Scientist: The target is a cupin type-2 domain-containing protein from the TACK group: MQVSKGPDPATVASNVYTLLMENDRVRVFDVHFKPGATAKMHWHPDHLGYVLKGGKLELTMKDGTINKLEVSTGKTFFLESQTHEAVNTGKTDVHLIVTELKR

The starting binder is a nanobody, numbered sequentially along its chain: QVQLVESGGSLVQPGGSLRLSCAASGRTSDISDMGWFRQAPGKEREFVAAIVLDINFRNYADSAKGRFTLSRDNTKNTVYLQMNSLKPDDTAVYYCAAIVGLGDPRREGSYNYWGQGTQVTVSS

The two are predicted to dock like this:
């Protein structure tokens, strides 16, 4: 899938997303939410997360559905391609490594 | 070495509600996702809903959105599917399934362990 399906987090959510590396298979981000920080509506392909520092995130999906997440330090997860806005609703930093899968 | 046991399947009237349960036992710390699939007579098994356990992210099939809700028991390795506003088209065997490791929860092939199924019948 070579075509973006929505806004690039590296552009619209650069307050949270910092690019660490990219090749023809993956794009890897350092993702750091201070309390109250918002990553504006952005699109991911299928992606993995590894939680460096856990906390509470609220995802608002493109269709308006809300997912209230409790991410735990040291955990890994897989999420399918989606467009969402994300907010740190907790009182501490939330920090993740997000790896986007290009295929 | 994961066992999944479904319960709660029953005969109900259209418009009624049911809560299905899936209890996991064995090496449950390895489970990343738990999900529900269903198979109606003469049809292929289809995705209904799933939860990514470590972050509580829930996916629902379009047919389930607004009517079905996944939840989990904080004290047990059990997930629940609350089914409201049931229709005759919801008649099926409902299967609980679990992913160990990482996988796309909407894909049947991602699931390593399956329960035996519980029959839900919505009478017309």
């Amino acid at each position: 899938m070579q075509v973006s399906k929505g806004p690039d987090p590296a552009t619209v959510a650069s307050n949270v997303y910092t690019l660490l590396m990219e090749n023809d298979r993956v794009r890897v981000f350092d993702v750091h939410f201070k309390p109250g920080a918002t990553a504006k509506m952005h699109w991911h392909p299928d992606h993995l997360g590894y939680v460096l520092k856990g906390g509470k995130l609220e995802l608002t999906m493109k269709d308006g559905t809300i997912n209230k997440l409790e991410v735990s330090t040291g955990k890994t997860f897989f999420l399918e391609s989606q467009t969402h806005e994300a907010v740190n609703t907790g009182k501490t930093d939330v920090h993740l490594i997000v790896t986007e899968l290009k295929r | 070495q994961v066992q999944l046991v479904e319960s709660g399947g029953s005969l109900v009237q259209p418009g009624g509600s049911l809560r299905l349960s899936c209890a996991a036992s064995g090496r449950t710390s390895d489970i990343s996702d738990m999900g529900w699939f269903r198979q109606a007579p003469g049809k292929e098994r289809e995705f209904v809903a799933a939860i990514v356990l470590d972050i509580n992210f829930r996916n629902y099939a379009d047919s389930a959105k607004g009517r079905f809700t996944l939840s989990r028991d904080n004290t047990k390795n059990t997930v629940y599917l609350q089914m409201n506003s049931l229709k005759p088209d919801d008649t099926a065997v409902y299967y609980c399934a679990a992913i160990v490791g990482l996988g796309d929860p909407r894909r049947e092939g991602s699931y390593n362990y399956w329960g035996q199924g519980t029959q839900v019948t919505v009478s017309s």

Where do they meet?

Colleague: Mostly along the target's strands. In the binder's CDR2, Ile55 and Phe57 cover a largely hydrophobic surface that includes target Leu69, Val71 and Leu79. In CDR3, Leu102 rests against target Thr76, Phe77 and Phe78, while Asp104 and Arg106 lie near Glu80 in a target loop. All structures and changes in binding here are computational predictions, unconfirmed by measurement.

Scientist: With the starting design as the reference, what does N56D+L102E do?

Colleague: It ranks lower, with no reliable pose. Binder Asn56 only grazes target residues 67 to 70, whereas Leu102 lies against Phe77 and Phe78. Putting a charge on those rings is plausibly costly, though either substitution could be responsible.

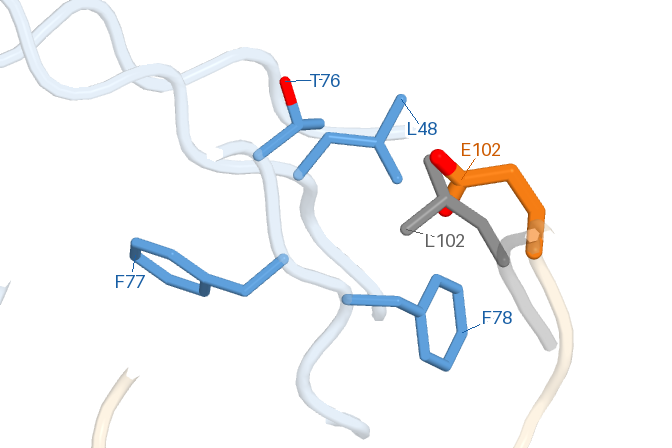
L102E overlaid on the earlier pose near Thr76, Phe77 and Phe78, with the old side chain gray, the new one orange and target residues blue. In every panel, a dashed line is a polar contact in that particular model; the description keeps to bonds found in a majority of the models.

Scientist: What about I55A+F57R in CDR2?

Colleague: That is expected to hurt, and its placement is uncertain. Alanine shortens the side chain that meets target Val71, Phe77 and Leu79, while arginine brings charge to Leu59, Met61 and Leu69. Both probably weaken hydrophobic packing.

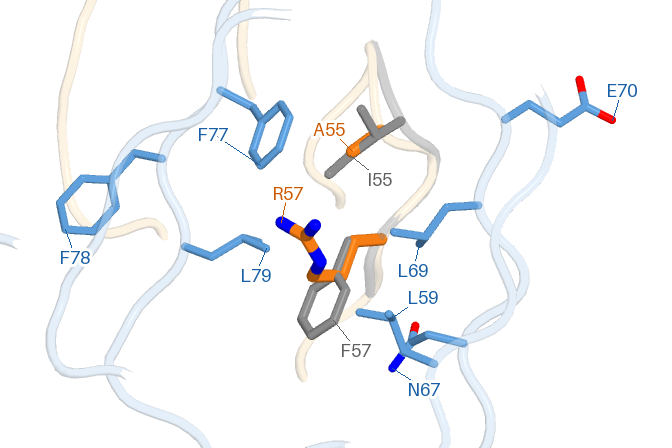
I55A+F57R overlaid on the earlier pose, with target Leu59, Leu69, Phe77 and Leu79.

Scientist: And F57H+D104N?

Colleague: It underperforms in silico, again without a dependable pose. Asparagine removes the binder's negative charge near target Asp46 and Glu80, which looks sensible, but histidine is smaller and more polar than Phe57 and may suit the target's leucines poorly.

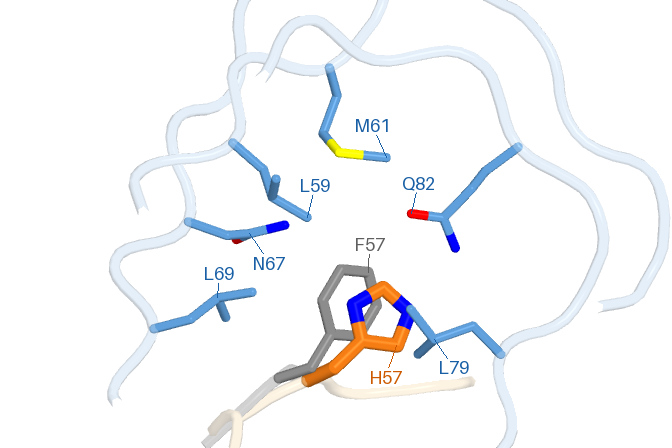
F57H beside target Leu59, Met61, Leu69 and Leu79.

Scientist: How does L102V+G103P fare in CDR3?

Colleague: The pair is computed to be unfavorable. Valine has less reach toward the target's phenylalanines, and proline restricts the backbone where glycine brushes Phe78. With no trustworthy pose, those remain guesses.

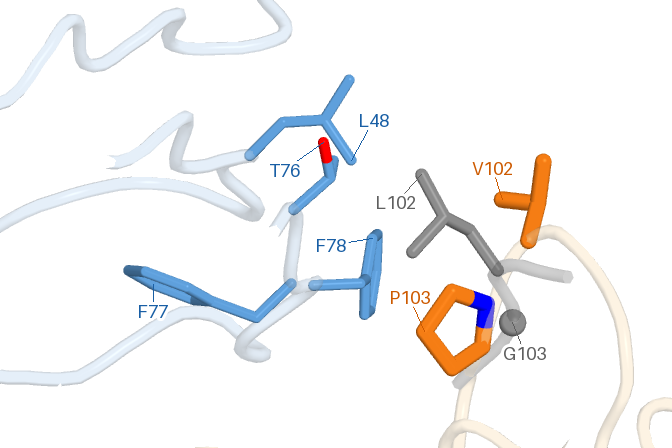
L102V+G103P overlaid on the earlier pose, near target Thr76, Phe77 and Phe78.

Scientist: What happens with D54E+L102P?

Colleague: This variant ranks lower and cannot be placed with confidence. Glutamate lengthens the acidic side chain beside target Lys75. Proline replaces leucine's contact surface with a rigid ring, which may also distort CDR3.

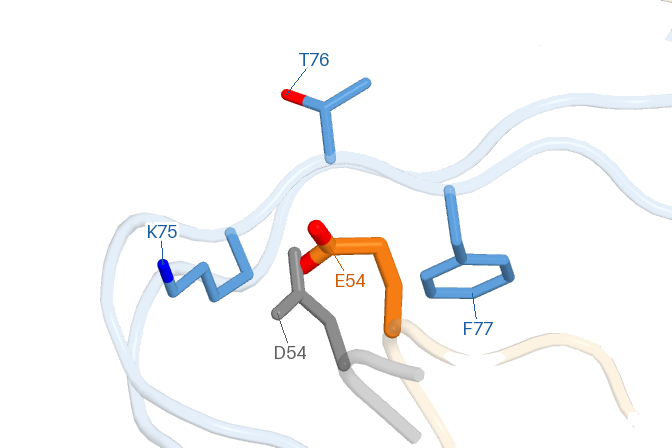
D54E beside target Lys75, Thr76 and Phe77.

Scientist: And R58H+D104S?

Colleague: It outperforms the reference in silico by a wide margin and takes its place. His58 keeps arginine's backbone hydrogen bond to target Asn67. Ser104 rests against target Glu80, where aspartate put like charges close together, and binder Arg106 gains a backbone hydrogen bond to Glu80. Relieved repulsion is a likely reason, although His58 may contribute.

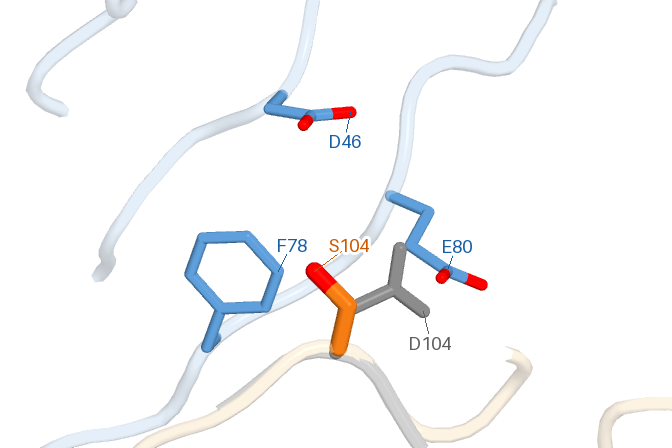
D104S among target Asp46, Phe78 and Glu80.

Scientist: From that reference, what does N59Q+L102S do?

Colleague: It is expected to hurt badly. Binder position 59 skims target Glu80 either way, but Ser102 loses leucine's contacts with Phe77 and Phe78. Binder Ser104 and Arg106 also let go of Glu80, suggesting that the leucine steadies the whole loop.

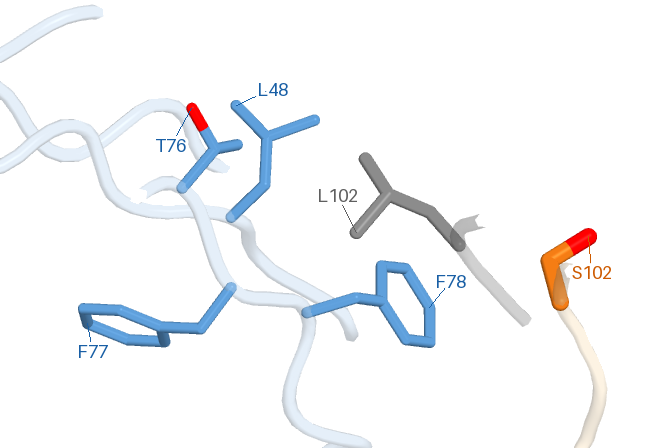
L102S beside target Thr76, Phe77 and Phe78.

Scientist: How about D54N+G103R?

Colleague: That ranks higher and becomes the reference. Asn54 keeps the contact with target Lys75 and adds hydrogen bonds to Ser72, including backbone pairing, and to the Thr76 backbone. Its amide can donate hydrogen bonds, which aspartate cannot. Arg103, like glycine, only brushes target Phe78, so the visible gains are at 54.

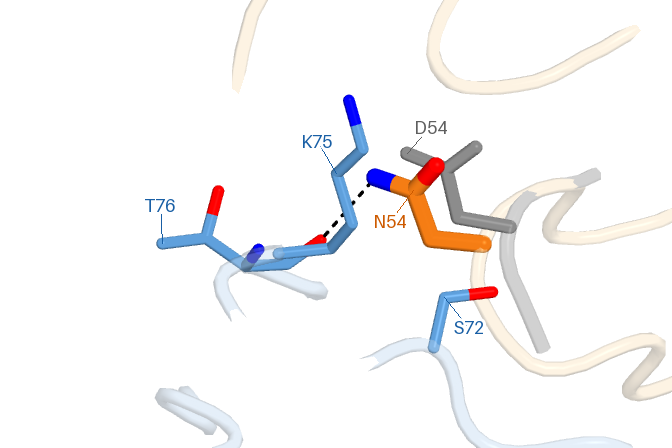
D54N with target Ser72, Lys75 and Thr76.

Scientist: And N56S+P105S on top of that?

Colleague: The pair is computed to be favorable and is carried forward. Ser56 gives up the hydrogen bond that Asn56 now makes to the target's Lys68 backbone. However, Ser105 hydrogen-bonds to target Glu80 through backbone and side chain, where proline, lacking both NH and hydroxyl, merely touches it. Binder Asn59 also bonds to Glu80, while Arg106 loses the salt bridge it has there in the reference. The new bonds appear to outweigh the losses.

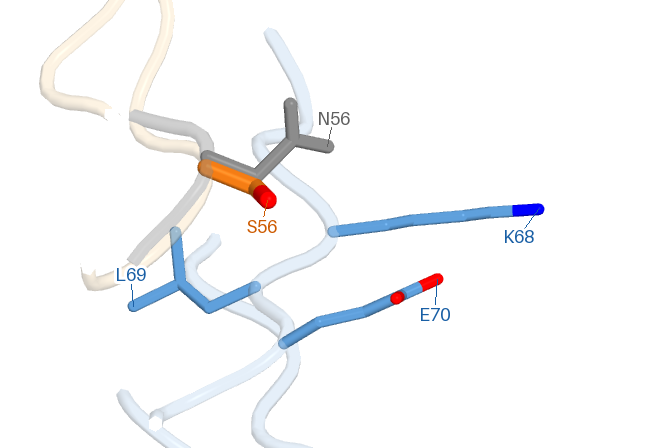
N56S alongside target Lys68, Leu69 and Glu70.

Scientist: What does I55G+F57S do?

Colleague: It ranks far lower, and no convincing pose emerges. Both large hydrophobic side chains of CDR2 disappear, presumably leaving little to cover the target's Leu69, Val71 and Leu79.

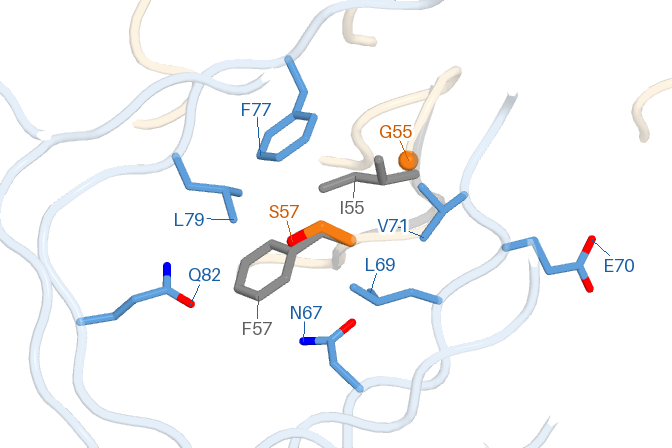
I55G+F57S overlaid on the earlier pose, with target Leu69, Val71, Phe77 and Leu79.

Scientist: And S56T+S105D?

Colleague: This underperforms heavily in silico. Thr56 gains hydrogen bonds to the target's Lys68 and Glu70 backbone, and binder Arg106 bonds to the Phe78 backbone and regains its Glu80 salt bridge. But Asp105 loses serine's hold on Glu80, as does Asn59, and binder Leu102 leaves Thr76 and Phe77. Repulsion from Glu80 may be displacing CDR3.

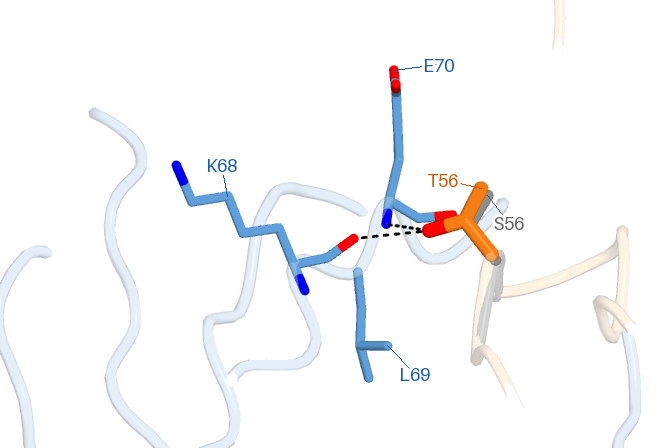
S56T alongside target Lys68, Leu69 and Glu70.

Scientist: What about I55V+S104T?

Colleague: It is computed to be strongly unfavorable, though each side chain changes by just a carbon. Val55 keeps the backbone pairing with target Glu70 and touches Val71 and Phe77, but falls short of Leu79. Thr104 loses serine's hydrogen bond to target Glu80, and binder Asn59 loses its own. The fit seems exacting at one or both positions.

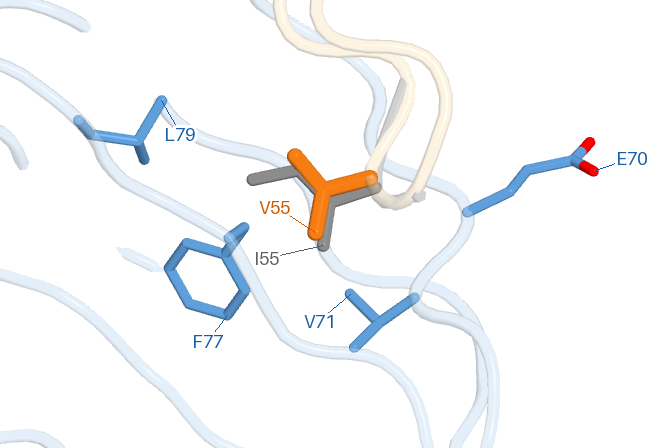
I55V with target Glu70, Val71, Phe77 and Leu79.

Scientist: How does F57N+S105H compare?

Colleague: It ranks much lower. Asn57 retains target Leu69 and Leu79 but loses Leu59, Met61, Asn67 and Gln82, and binder His58 loses its bond to Asn67. His105 hardly reaches target Glu80, and Asn59 lets go too. Arg106's salt bridge returns, apparently without compensating.

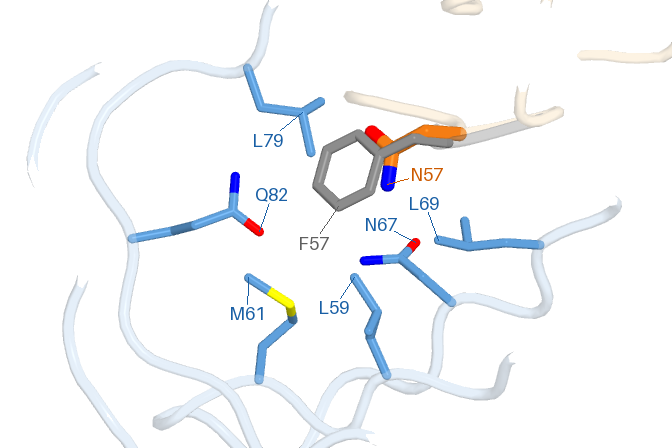
F57N among target Leu59, Met61, Leu69 and Leu79.

Scientist: And S56I+R103I?

Colleague: That is expected to hurt considerably. Before and after, position 56 only skims target residues 67 to 70, and position 103 only skims Phe78. Binder Asn59 loses its Glu80 bond, but the contacts don't explain so large a drop.

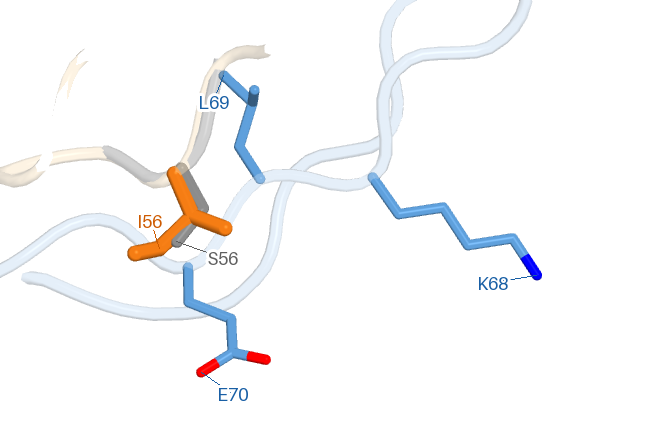
S56I alongside target Lys68, Leu69 and Glu70.

Scientist: What happens with R103G+R106L?

Colleague: It ranks about level, so the reference stays. Gly103 still grazes target Phe78, and Leu106 keeps both the packing and the backbone hydrogen bond with Glu80. Neither arginine seems essential. Binder Asn59 loses its Glu80 bond here too, so that bond may be dispensable.

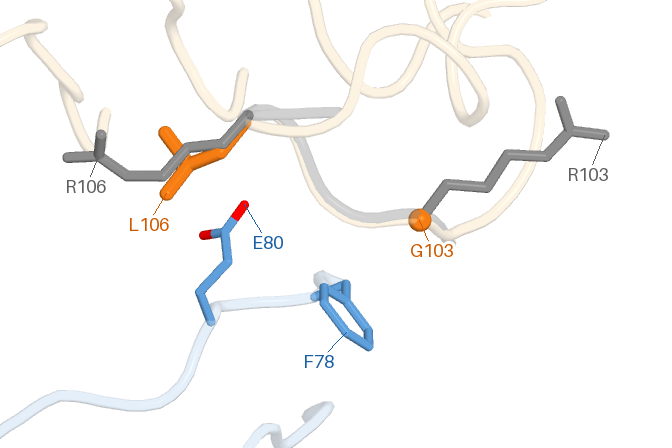
R103G+R106L near target Phe78 and Glu80.

Scientist: How about L102V+S104I?

Colleague: The variant underperforms sharply in silico. Val102 keeps the target's phenylalanines but loses Thr76. Ile104 lies against Phe78 and Glu80 yet has no hydroxyl to offer, and binder Ser105 and Asn59 lose their Glu80 bonds as well. Added hydrophobic contact seems a poor trade for that network.

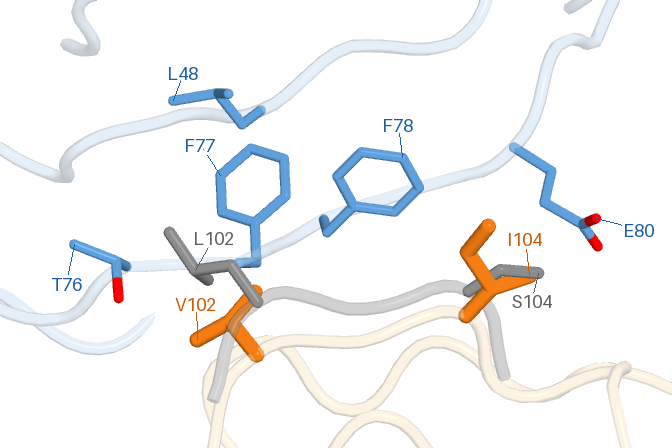
L102V+S104I with target Thr76, Phe77, Phe78 and Glu80.

Scientist: And N59R+L102F?

Colleague: It is computed to be very unfavorable. Arg59 turns a hydrogen bond with target Glu80 into a salt bridge, but Phe102 touches Thr76 and Phe77 while losing Phe78. The ring may fit less well than leucine, though arginine could carry its own cost.

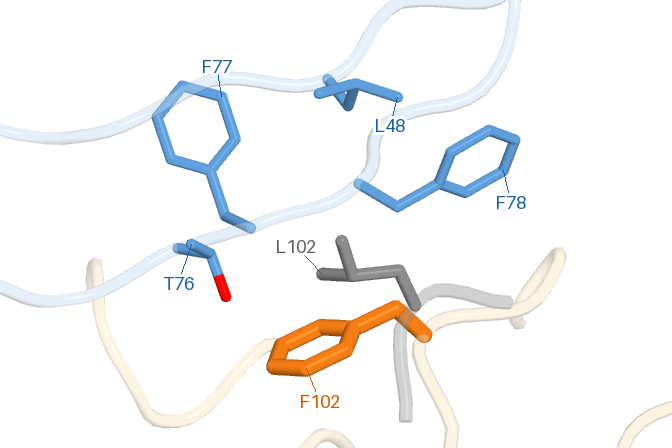
L102F beside target Thr76, Phe77 and Phe78.

Scientist: What about N59G+L102F?

Colleague: That also ranks far lower. Neither new residue holds a steady target contact, and binder Ser105 loses its side-chain bond to Glu80. Phenylalanine is common to both variants, which casts suspicion on it without isolating it.

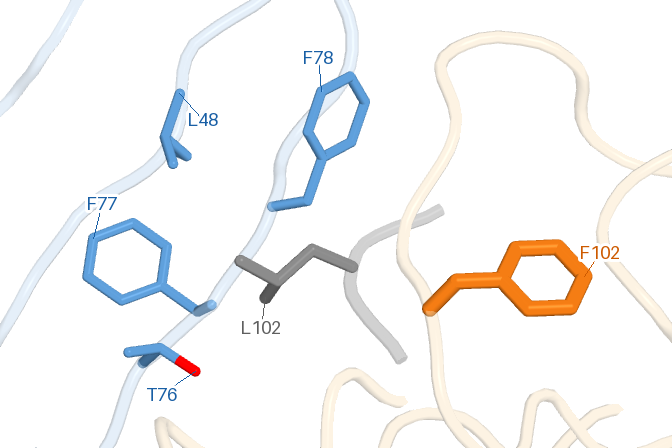
L102F near target Leu48, Thr76, Phe77 and Phe78.

Scientist: And F57H+N59H?

Colleague: It is expected to hurt substantially. His57 keeps target Asn67, Leu69 and Leu79 and hydrogen-bonds to Gln82, but loses Leu59 and Met61. His59 only grazes Glu80, losing asparagine's bond. A new polar contact apparently cannot replace that hydrophobic coverage.

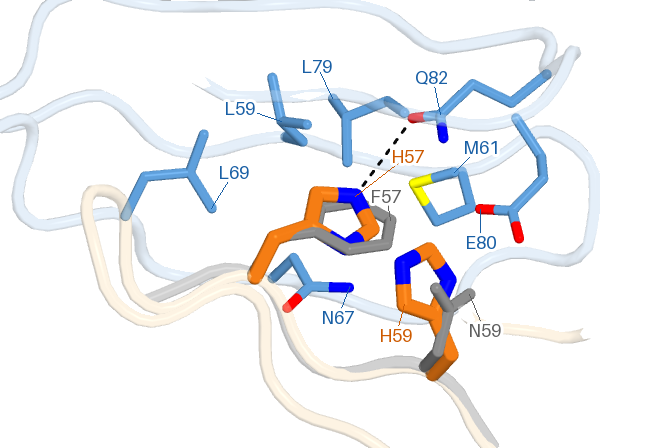
F57H+N59H with target Leu59, Met61, Leu79, Glu80 and Gln82.

Scientist: Which design comes out best overall?

Colleague: The one carrying D54N+N56S+R58H+G103R+D104S+P105S, which ranks far higher than the start and has a confidently predicted interface: QVQLVESGGSLVQPGGSLRLSCAASGRTSDISDMGWFRQAPGKEREFVAAIVLNISFHNYADSAKGRFTLSRDNTKNTVYLQMNSLKPDDTAVYYCAAIVGLRSSRREGSYNYWGQGTQVTVSS

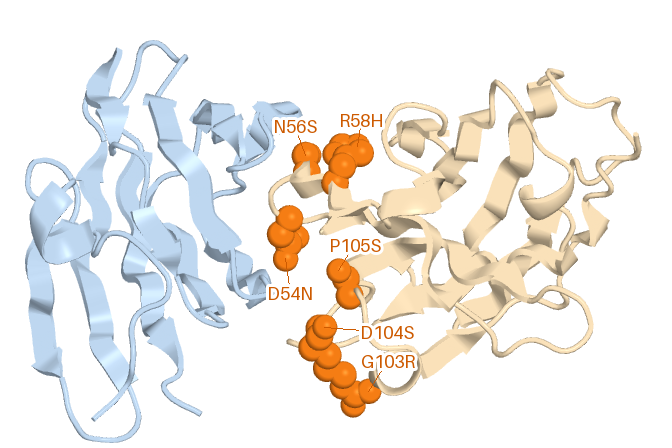
The final complex, with the target pale blue, the binder pale orange and side chains that differ from the start as orange spheres.

Scientist: So what does this target want from a binder?

Colleague: The predictions favor hydrophobic side chains of the right shape on its strands: binder Ile55 against Val71, Phe77 and Leu79, Phe57 reaching across to Leu59 and Met61, and Leu102 against Thr76, Phe77 and Phe78. Every variant replacing one of these ranks lower, though always alongside another substitution.

Around them, the predictions favor neutral hydrogen-bond donors: binder Asn54 by target Ser72 and Thr76, and small serines at 104 and 105 facing Glu80. Backbone bonds from binder positions 55, 58 and 106 and a salt bridge from framework Lys65 to target Asp63 complete the interface. Binder positions 103 and 106 appear more tolerant, while serine at 56 and asparagine at 59 are the best-supported choices.

Avoid acidic or bulkier residues at 104 and 105, and avoid shrinking the hydrophobic anchors or making them polar. An extra salt bridge to Glu80 is not predicted to make up for disturbing that fit.